Student: The target is a cytidyltransferase-like domain-containing protein from Candidatus Magasanikbacteria.

Target sequence: MSKKVLVFGTFDIVHAGHIHMLNEAKDYGDYLTVIVSRDDTAAQVKGNAPIYGENDRVEAVKALSIADKVRLGNLGEDKYQVIREEDPDIIGLGYDQVAFVDKLKENIKEGIEIVQLKAYKPEIYKSSKIKEQMRKEGKL

Starting binder: MSRRERWRRALREALVEEAGMTEEEAEFIVDDMDAFGVDEEEAREYVRLLERGEPRLAAQLYARLERRLRQ

Modelled complex:
């Protein structure tokens, strides 16, 4: 009945792409947990430190009011501990995270579904512009 | 250069120079603000919140502005 969804990200500066990704992830289940990367992890992966510290990034994601739970990743080298702790039914990966699918599958229990979330594209916003134009023309 | 093009350029430059964004991040934000129909005052408040290190409040404002399109 209730499905738990887990997603990961740095979320340094929140924008519409993040909002769309989180809303899509939420639609896969009933409870969305967002794992915000720690400062050291984000710096290693991206080559640059985030503008905002990890606790500020957690609070910014919480402020979107989309996720049911927001937390930091685990300390230390076991990247997969957070997945065991949250025990999700579904893991949503962003387009740029799909390269890690094979390693992820090797390190999580069987039965967890992995889904690829849509990349943010300008085309996503064209529907809102079309709706605005239709309102001006009286078609909505 | 049109008024809209000047507005977009000014916002992008402020996001990069004042809020510390990369050019790519700034362009996403500019496209969003443009699509949301944000006026200059709203855009300035967003940049100000980021400059002051208030990303929680900036995210709240951003989400409110984005919701205008969803009705």
């Amino acid at each position: 009945m209730s499905k738990k969804v887990l997603v990961f990200g740095t979320f340094d500066i929140v924008h519409a792409g993040h909002i769309h990704m989180l809303n899509e992830a939420k639609d896969y289940g009933d409870y969305l947990t967002v794992i915000v990367s720690r400062d050291d992890t984000a710096a290693q992966v991206k080559g640059n430190a985030p503008i905002y510290g990890e606790n500020d990034r957690v609070e910014a994601v919480k402020a979107l009011s989309i996720a049911d739970k927001v937390r930091l990743g685990n300390l230390g080298e076991d990247k997969y501990q957070v997945i065991r702790e949250e025990d999700p039914d579904i893991i949503g990966l962003g387009y740029d995270q799909v390269a890690f699918v094979d390693k992820l599958k090797e390190n999580i229990k069987e039965g967890i579904e992995i889904v690829q979330l849509k990349a943010y594209k300008p085309e996503i916003y064209k529907s809102s512009k079309i709706k605005e134009q239709m309102r001006k023309e009286g078609k909505l | 250069m049109s008024r809209r093009e000047r507005w977009r350029r000014a916002l992008r430059e402020a996001l990069v120079e004042e809020a510390g964004m990369t050019e790519e991040e700034a362009e996403f934000i500019v496209d969003d603000m443009d699509a949301f129909g944000v006026d200059e005052e709203e855009a300035r408040e967003y940049v100000r919140l980021l400059e002051r290190g208030e990303p929680r409040l900036a995210a709240q404002l951003y989400a409110r502005l984005e919701r205008r399109l969803r009705q």

All structures and binding effects here are computed predictions, not experimental measurements.

What does Met21→Ile do to the binder?

Tutor: Predicted affinity is about the same. In this loop, methionine rests against the target's Ile13, and isoleucine reaches its Ile51 too. Meanwhile, binder Ile29 loses the target's His15, so gain and loss may cancel. We keep the starting design.

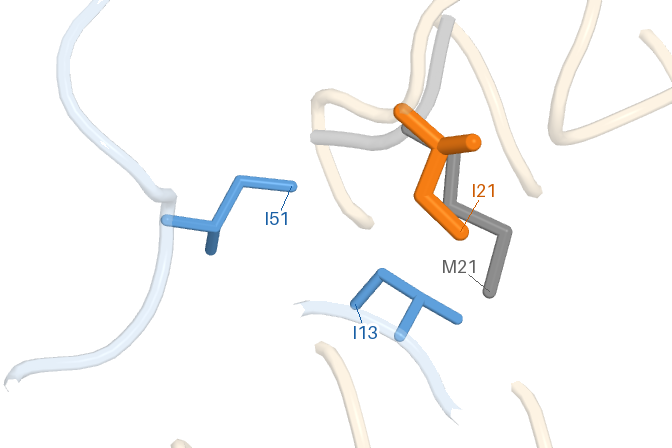
Met21→Ile beside Ile13 and Ile51, with the old side chain gray, the new one orange and target residues blue. Here and below, any dashes link polar atoms that lie close in one sampled model; the text follows the consensus of the predictions, so the two can differ.

Student: What about Glu66→Lys?

Tutor: The modelled interface deteriorates. Glutamate, in helix 4, lies against the target's Ile19, but with lysine the binder cannot be placed reliably. Reversing the charge may be unfavorable, though the contacts do not show why.

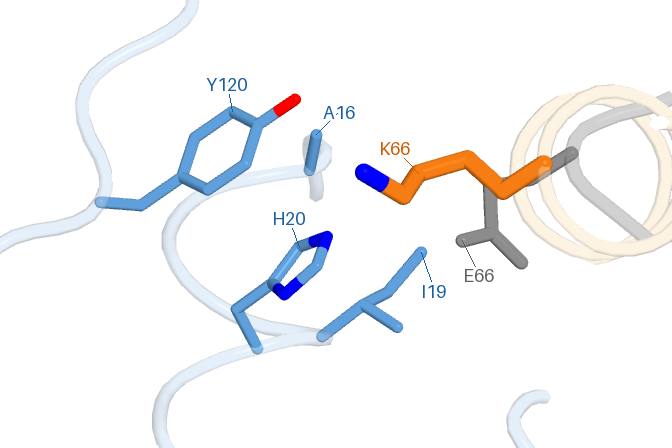
Glu66→Lys with the target's Ala16, Ile19, His20 and Tyr120.

Student: And Ala19→Leu with Glu66→Met?

Tutor: Predicted affinity hardly moves, so neither is kept. Leu19, in helix 1, only grazes the target's Ile51 and Tyr52, where alanine grazed Ile51. Met66 retains the target's Ile19 and adds its Ala16, suggesting that this position can do without a negative charge.

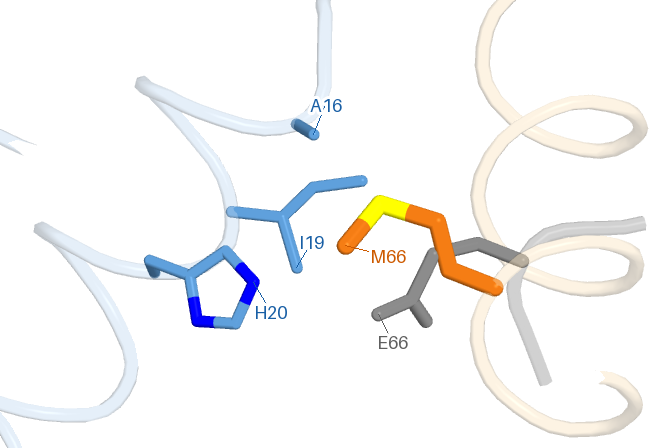
Glu66→Met with the target's Ala16, Ile19 and His20.

Student: How does Pro55→Val fare?

Tutor: The modelled interface improves, making this the best design so far. Both side chains touch the target's Tyr52 and Asp56, but valine restores a backbone NH and may seat helix 4 differently. Binder Arg56 gains a salt bridge to the target's Glu59, and binder Ile29 meets its Ile13, although binder Asp32 loses a hydrogen bond to its Tyr120.

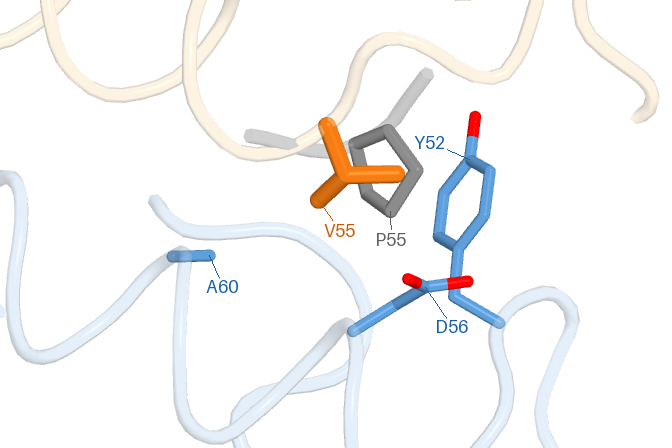
Pro55→Val with the target's Tyr52, Asp56 and Ala60.

Student: Suppose we add Tyr46→Phe and Val55→Ala?

Tutor: Predicted affinity is much lower. Tyr46, in helix 3, brushes the target's Ile13 and Val14, and phenylalanine only Ile13. The smaller Ala55 keeps the target's Tyr52 but loses its Asp56. Some contacts form elsewhere, but the salt bridge and Ile29 contact that came with valine vanish. Either change could be responsible, and valine stays.

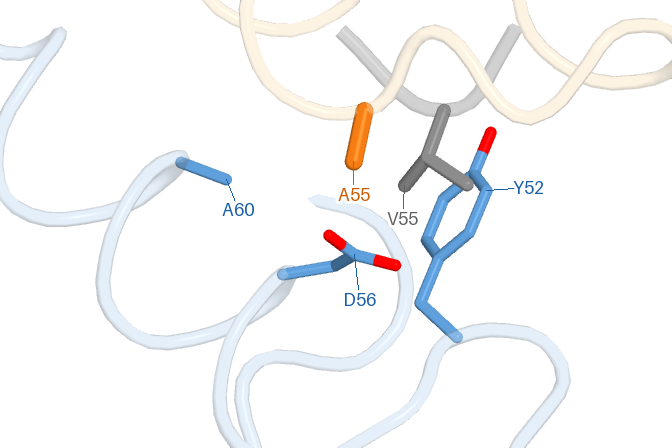
Val55→Ala with the target's Tyr52, Asp56 and Ala60.

Student: What happens with Trp7→Phe and Phe36→Trp?

Tutor: Predicted affinity is higher, and both join the best design so far. Position 7, in helix 1, has no lasting hold on the target with either ring. In helix 2, Phe36 just skims the target's Ala16, whereas the larger tryptophan settles against it. That is a plausible source of the gain, but neither change is tested alone.

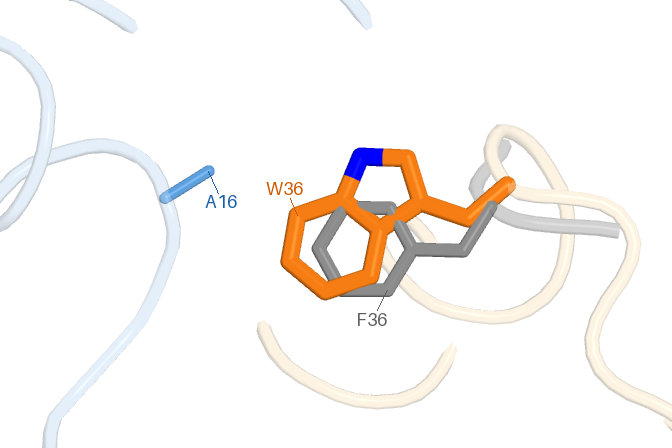
Phe36→Trp beside the target's Ala16, with the old binder laid onto the new pose.

Student: How about Gly20→Leu with Ala63→His?

Tutor: The modelled interface deteriorates sharply. Loop position 20 remains at the fringe of the target's Ile51. Ala63, in helix 4, touches the target's Leu64; histidine also hydrogen-bonds to that residue's backbone and reaches the target's Ile19 and Ile66. However, the binder moves. Extra bulk at 63 or the loss of a flexible glycine may disturb the fit.

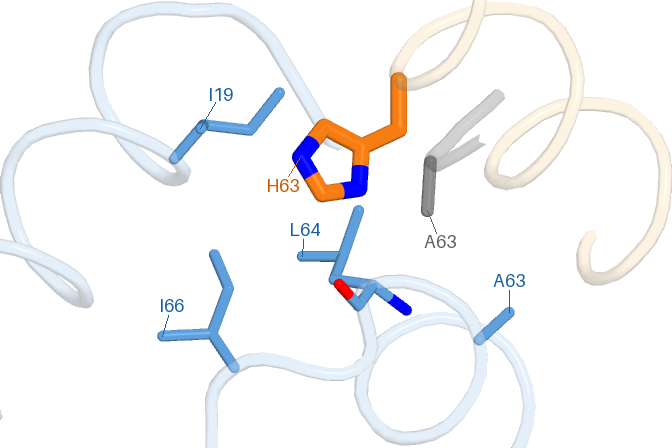
Ala63→His with the target's Ile19, Ala63, Leu64 and Ile66.

Student: And Glu66→Lys together with Arg70→Leu?

Tutor: Predicted affinity is far lower. Beforehand, Glu66 meets the target's Ile19, and Arg70, a turn further along, lightly touches its Asn23. Afterwards, no dependable binding arrangement emerges. Lysine alone did that earlier, so leucine's part is unclear.

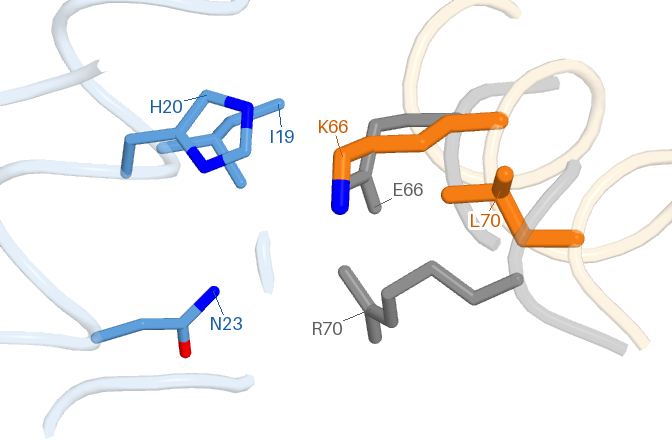
Glu66→Lys and Arg70→Leu with the target's Ile19, His20 and Asn23.

Student: What do Asp31→Tyr and Asp32→Leu do?

Tutor: The modelled interface deteriorates badly, leaving the binder's position uncertain. In helix 2, Asp31 only grazes the target's Glu123, but Asp32 touches its Ala16 and hydrogen-bonds to that residue's backbone. Leucine's side chain cannot make this bond, which may explain the loss, though tyrosine could contribute.

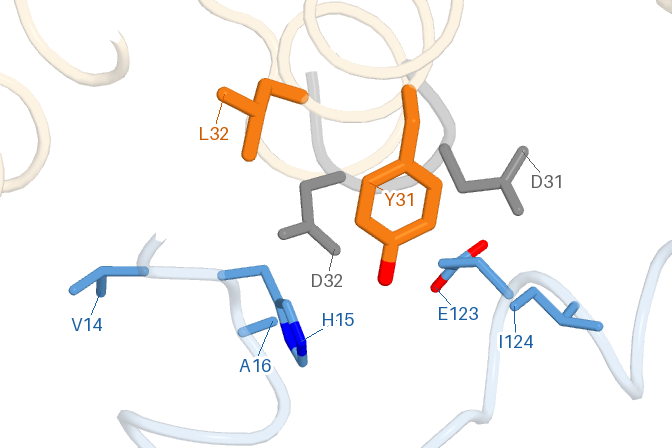
Asp31→Tyr and Asp32→Leu near the target's Val14, His15, Ala16, Glu123 and Ile124, with the mutant laid onto the earlier design's pose.

Student: What about Tyr62→Phe?

Tutor: Predicted affinity is essentially unchanged, so tyrosine stays. This helix 4 ring lies against the target's His15, and phenylalanine adds its Val14 and Ile19. The hydroxyl seems dispensable, yet the extra contacts bring no clear benefit.

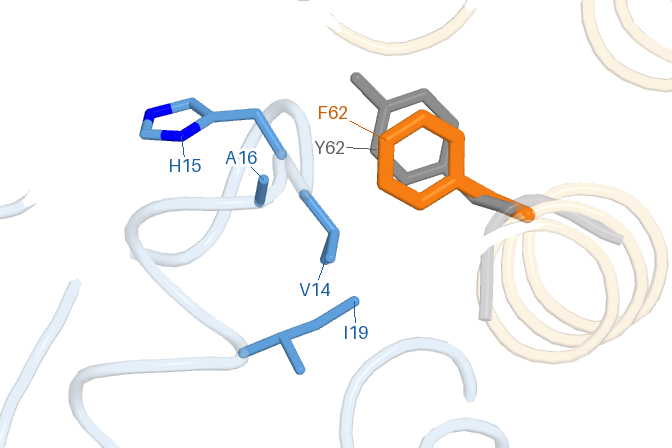
Tyr62→Phe with the target's Val14, His15, Ala16 and Ile19.

Student: And Glu66→Lys alone, on the best design so far?

Tutor: This mutant has much lower predicted affinity. Glutamate's contact with the target's Ile19 again gives way to an unreliable placement, so the changes kept since the start do not rescue lysine.

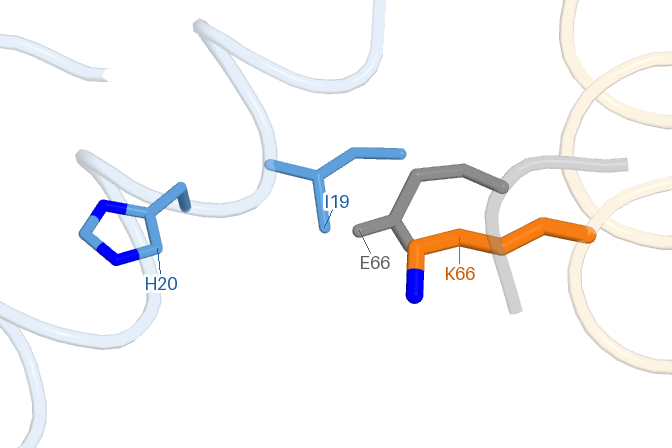
Glu66→Lys with the target's Ile19 and His20.

Student: How do Glu25→Ser and Ala63→Glu fare?

Tutor: The modelled interface deteriorates. Glu25, in helix 2, touches the target's Ile13 but sits near its Asp12, which is also negative. Serine removes that repulsion but keeps no consistent contact. Glu63, like alanine, meets the target's Leu64, and the binder is displaced. Both mutants enlarging position 63 move it, hinting at limited room, but each has a second change.

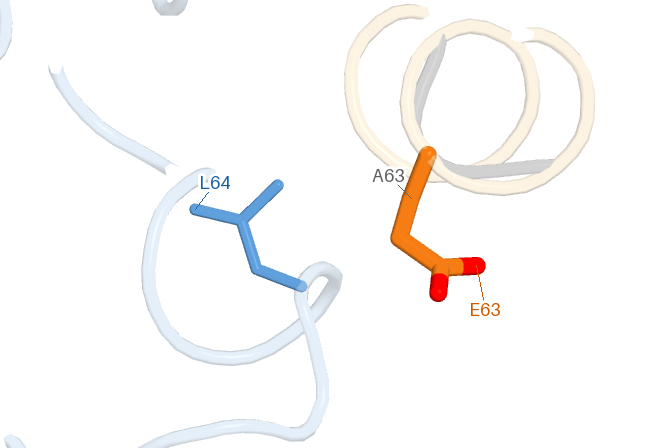
Ala63→Glu beside the target's Leu64, with the old binder laid onto the new pose.

Student: What of Phe28→Met with Glu66→Ala?

Tutor: Predicted affinity is lower. Met28, in helix 2, preserves phenylalanine's contact with the target's His15, while Ala66 scarcely reaches its Ile19. The shortened side chain at 66 is the likelier cause, though it is not isolated.

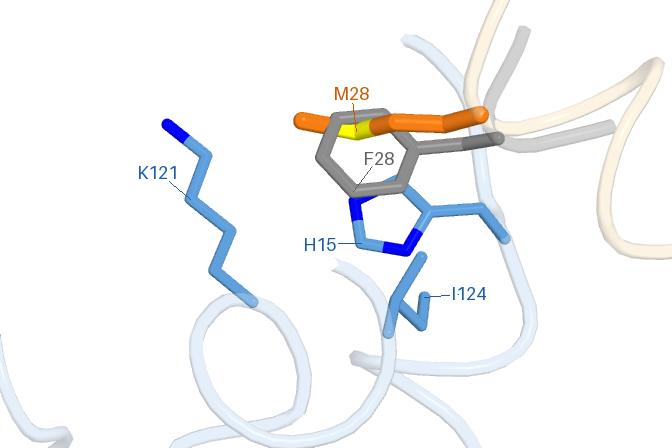
Phe28→Met with the target's His15, Lys121 and Ile124.

Student: And Glu25→Gln?

Tutor: The modelled interface improves, giving a new best design so far. Glutamine is about glutamate's size but neutral, and it hydrogen-bonds to the target's Asp12, although the Ile13 contact drops away in this model. Turning repulsion into a bond probably explains the gain; serine may have been too short for that.

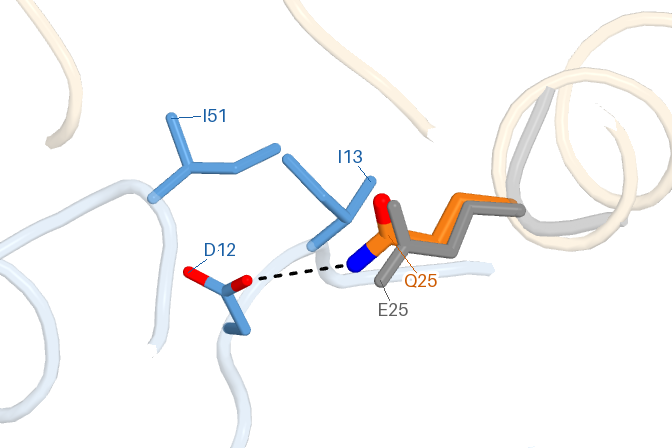
Glu25→Gln with the target's Asp12, Ile13 and Ile51, the old binder laid onto the new pose.

Student: What happens with Met21→Leu and Phe28→Ile?

Tutor: Predicted affinity is higher, and both are carried forward. Leu21 keeps the target's Ile13 but gives up its Ile51. Ile28 takes over the ring's contact with the target's His15, which binder Ile29 loses. These thinner contacts do not explain the gain, and neither change can be credited separately.

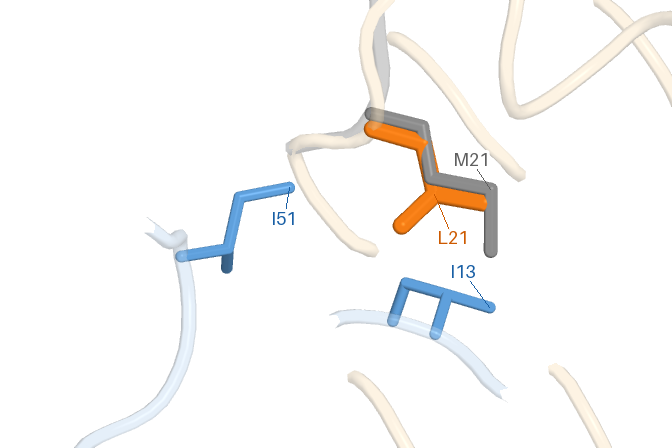
Met21→Leu with the target's Ile13 and Ile51, the old binder laid onto the new pose.

Student: How about Leu50→Phe with Glu66→Ala?

Tutor: The modelled interface deteriorates markedly. Leu50, in helix 3, leans on the target's Ile13, and phenylalanine adds its Tyr52. Ala66 again all but loses the target's Ile19. Both mutants containing Ala66 suffer, which casts suspicion on it without clearing the bulkier ring.

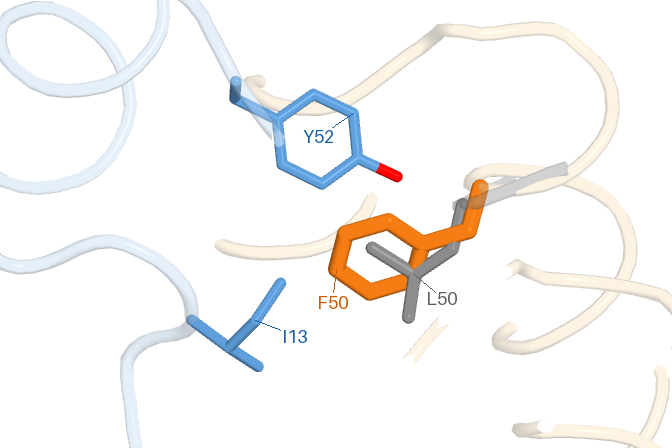
Leu50→Phe with the target's Ile13 and Tyr52.

Student: What does Gln60→Glu do?

Tutor: It leaves predicted affinity about level and is not kept. Glutamate, in helix 4, sits closer against the target's Ala63 than glutamine does, but a methyl group offers its charge no partner.

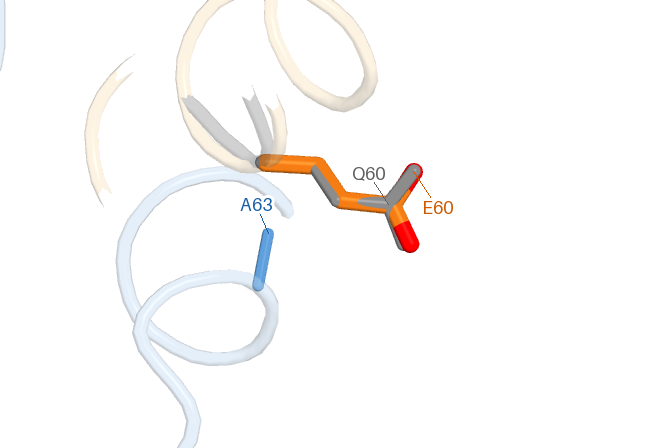
Gln60→Glu beside the target's Ala63.

Student: And Leu50→Asp?

Tutor: Predicted affinity is lower. Aspartate hydrogen-bonds to the target's Tyr52 through side chain and backbone, but loses its Ile13. Binder Val55 gains the target's Ala60, while binder Arg56 slips off its Glu59. The new bonds probably do not repay the lost hydrophobic contact and the cost of stripping water from a charge.

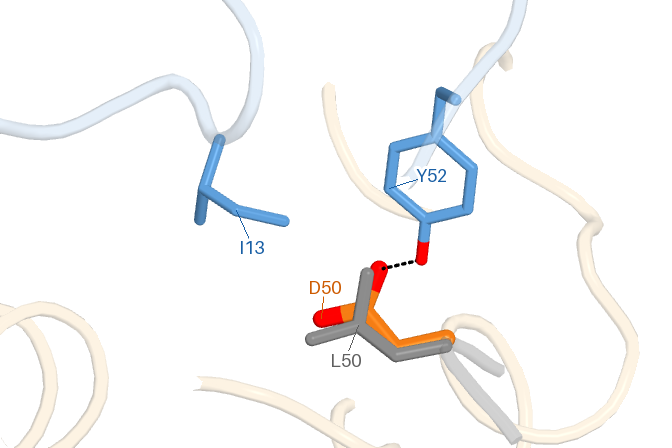
Leu50→Asp with the target's Ile13 and Tyr52.

Student: Which design is best overall?

Tutor: The one carrying Trp7→Phe, Met21→Leu, Glu25→Gln, Phe28→Ile, Phe36→Trp and Pro55→Val. Its interface is confidently modelled and much improved over the start.

Final binder: MSRRERFRRALREALVEEAGLTEEQAEIIVDDMDAWGVDEEEAREYVRLLERGEVRLAAQLYARLERRLRQ

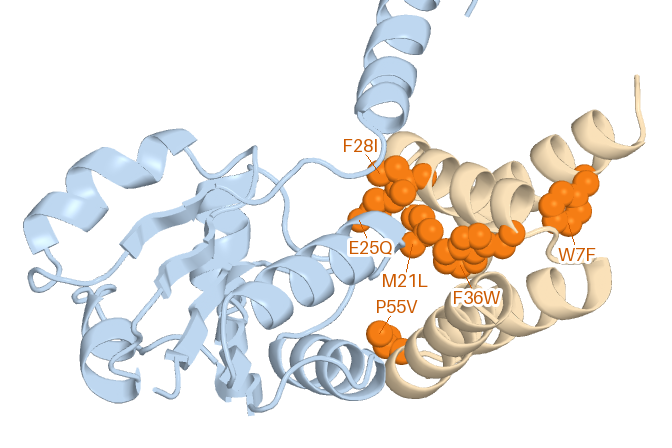
The final complex, with the target pale blue, the binder pale orange and side chains that differ from the start as orange spheres.

Student: What does this target want from a binder?

Tutor: The predictions favor aliphatic side chains around the target's Ile13, supplied by binder Leu21, Ile29 and Leu50. Beside the target's Asp12, they favor a neutral hydrogen-bond donor, Gln25, which also touches Ile13 in the final model. The target's His15 takes binder Ile28 and an aromatic ring at 62, while its Ala16 takes Trp36 and a backbone hydrogen bond from Asp32.

Along helix 4, they favor Val55 against the target's Tyr52 and Asp56, Arg56 by its Glu59, and small alanines at 59 and 63 against its Ala60 and Leu64. Position 66 appears to need a side chain that reaches the target's Ile19, such as glutamate or perhaps methionine.

The clearest things to avoid are lysine at 66, aspartate at 50 and glutamate at 25. Paired changes also caution against alanine at 55 or 66, bulk at 63 and replacing Asp32. Extra contacts alone do not reliably raise predicted affinity.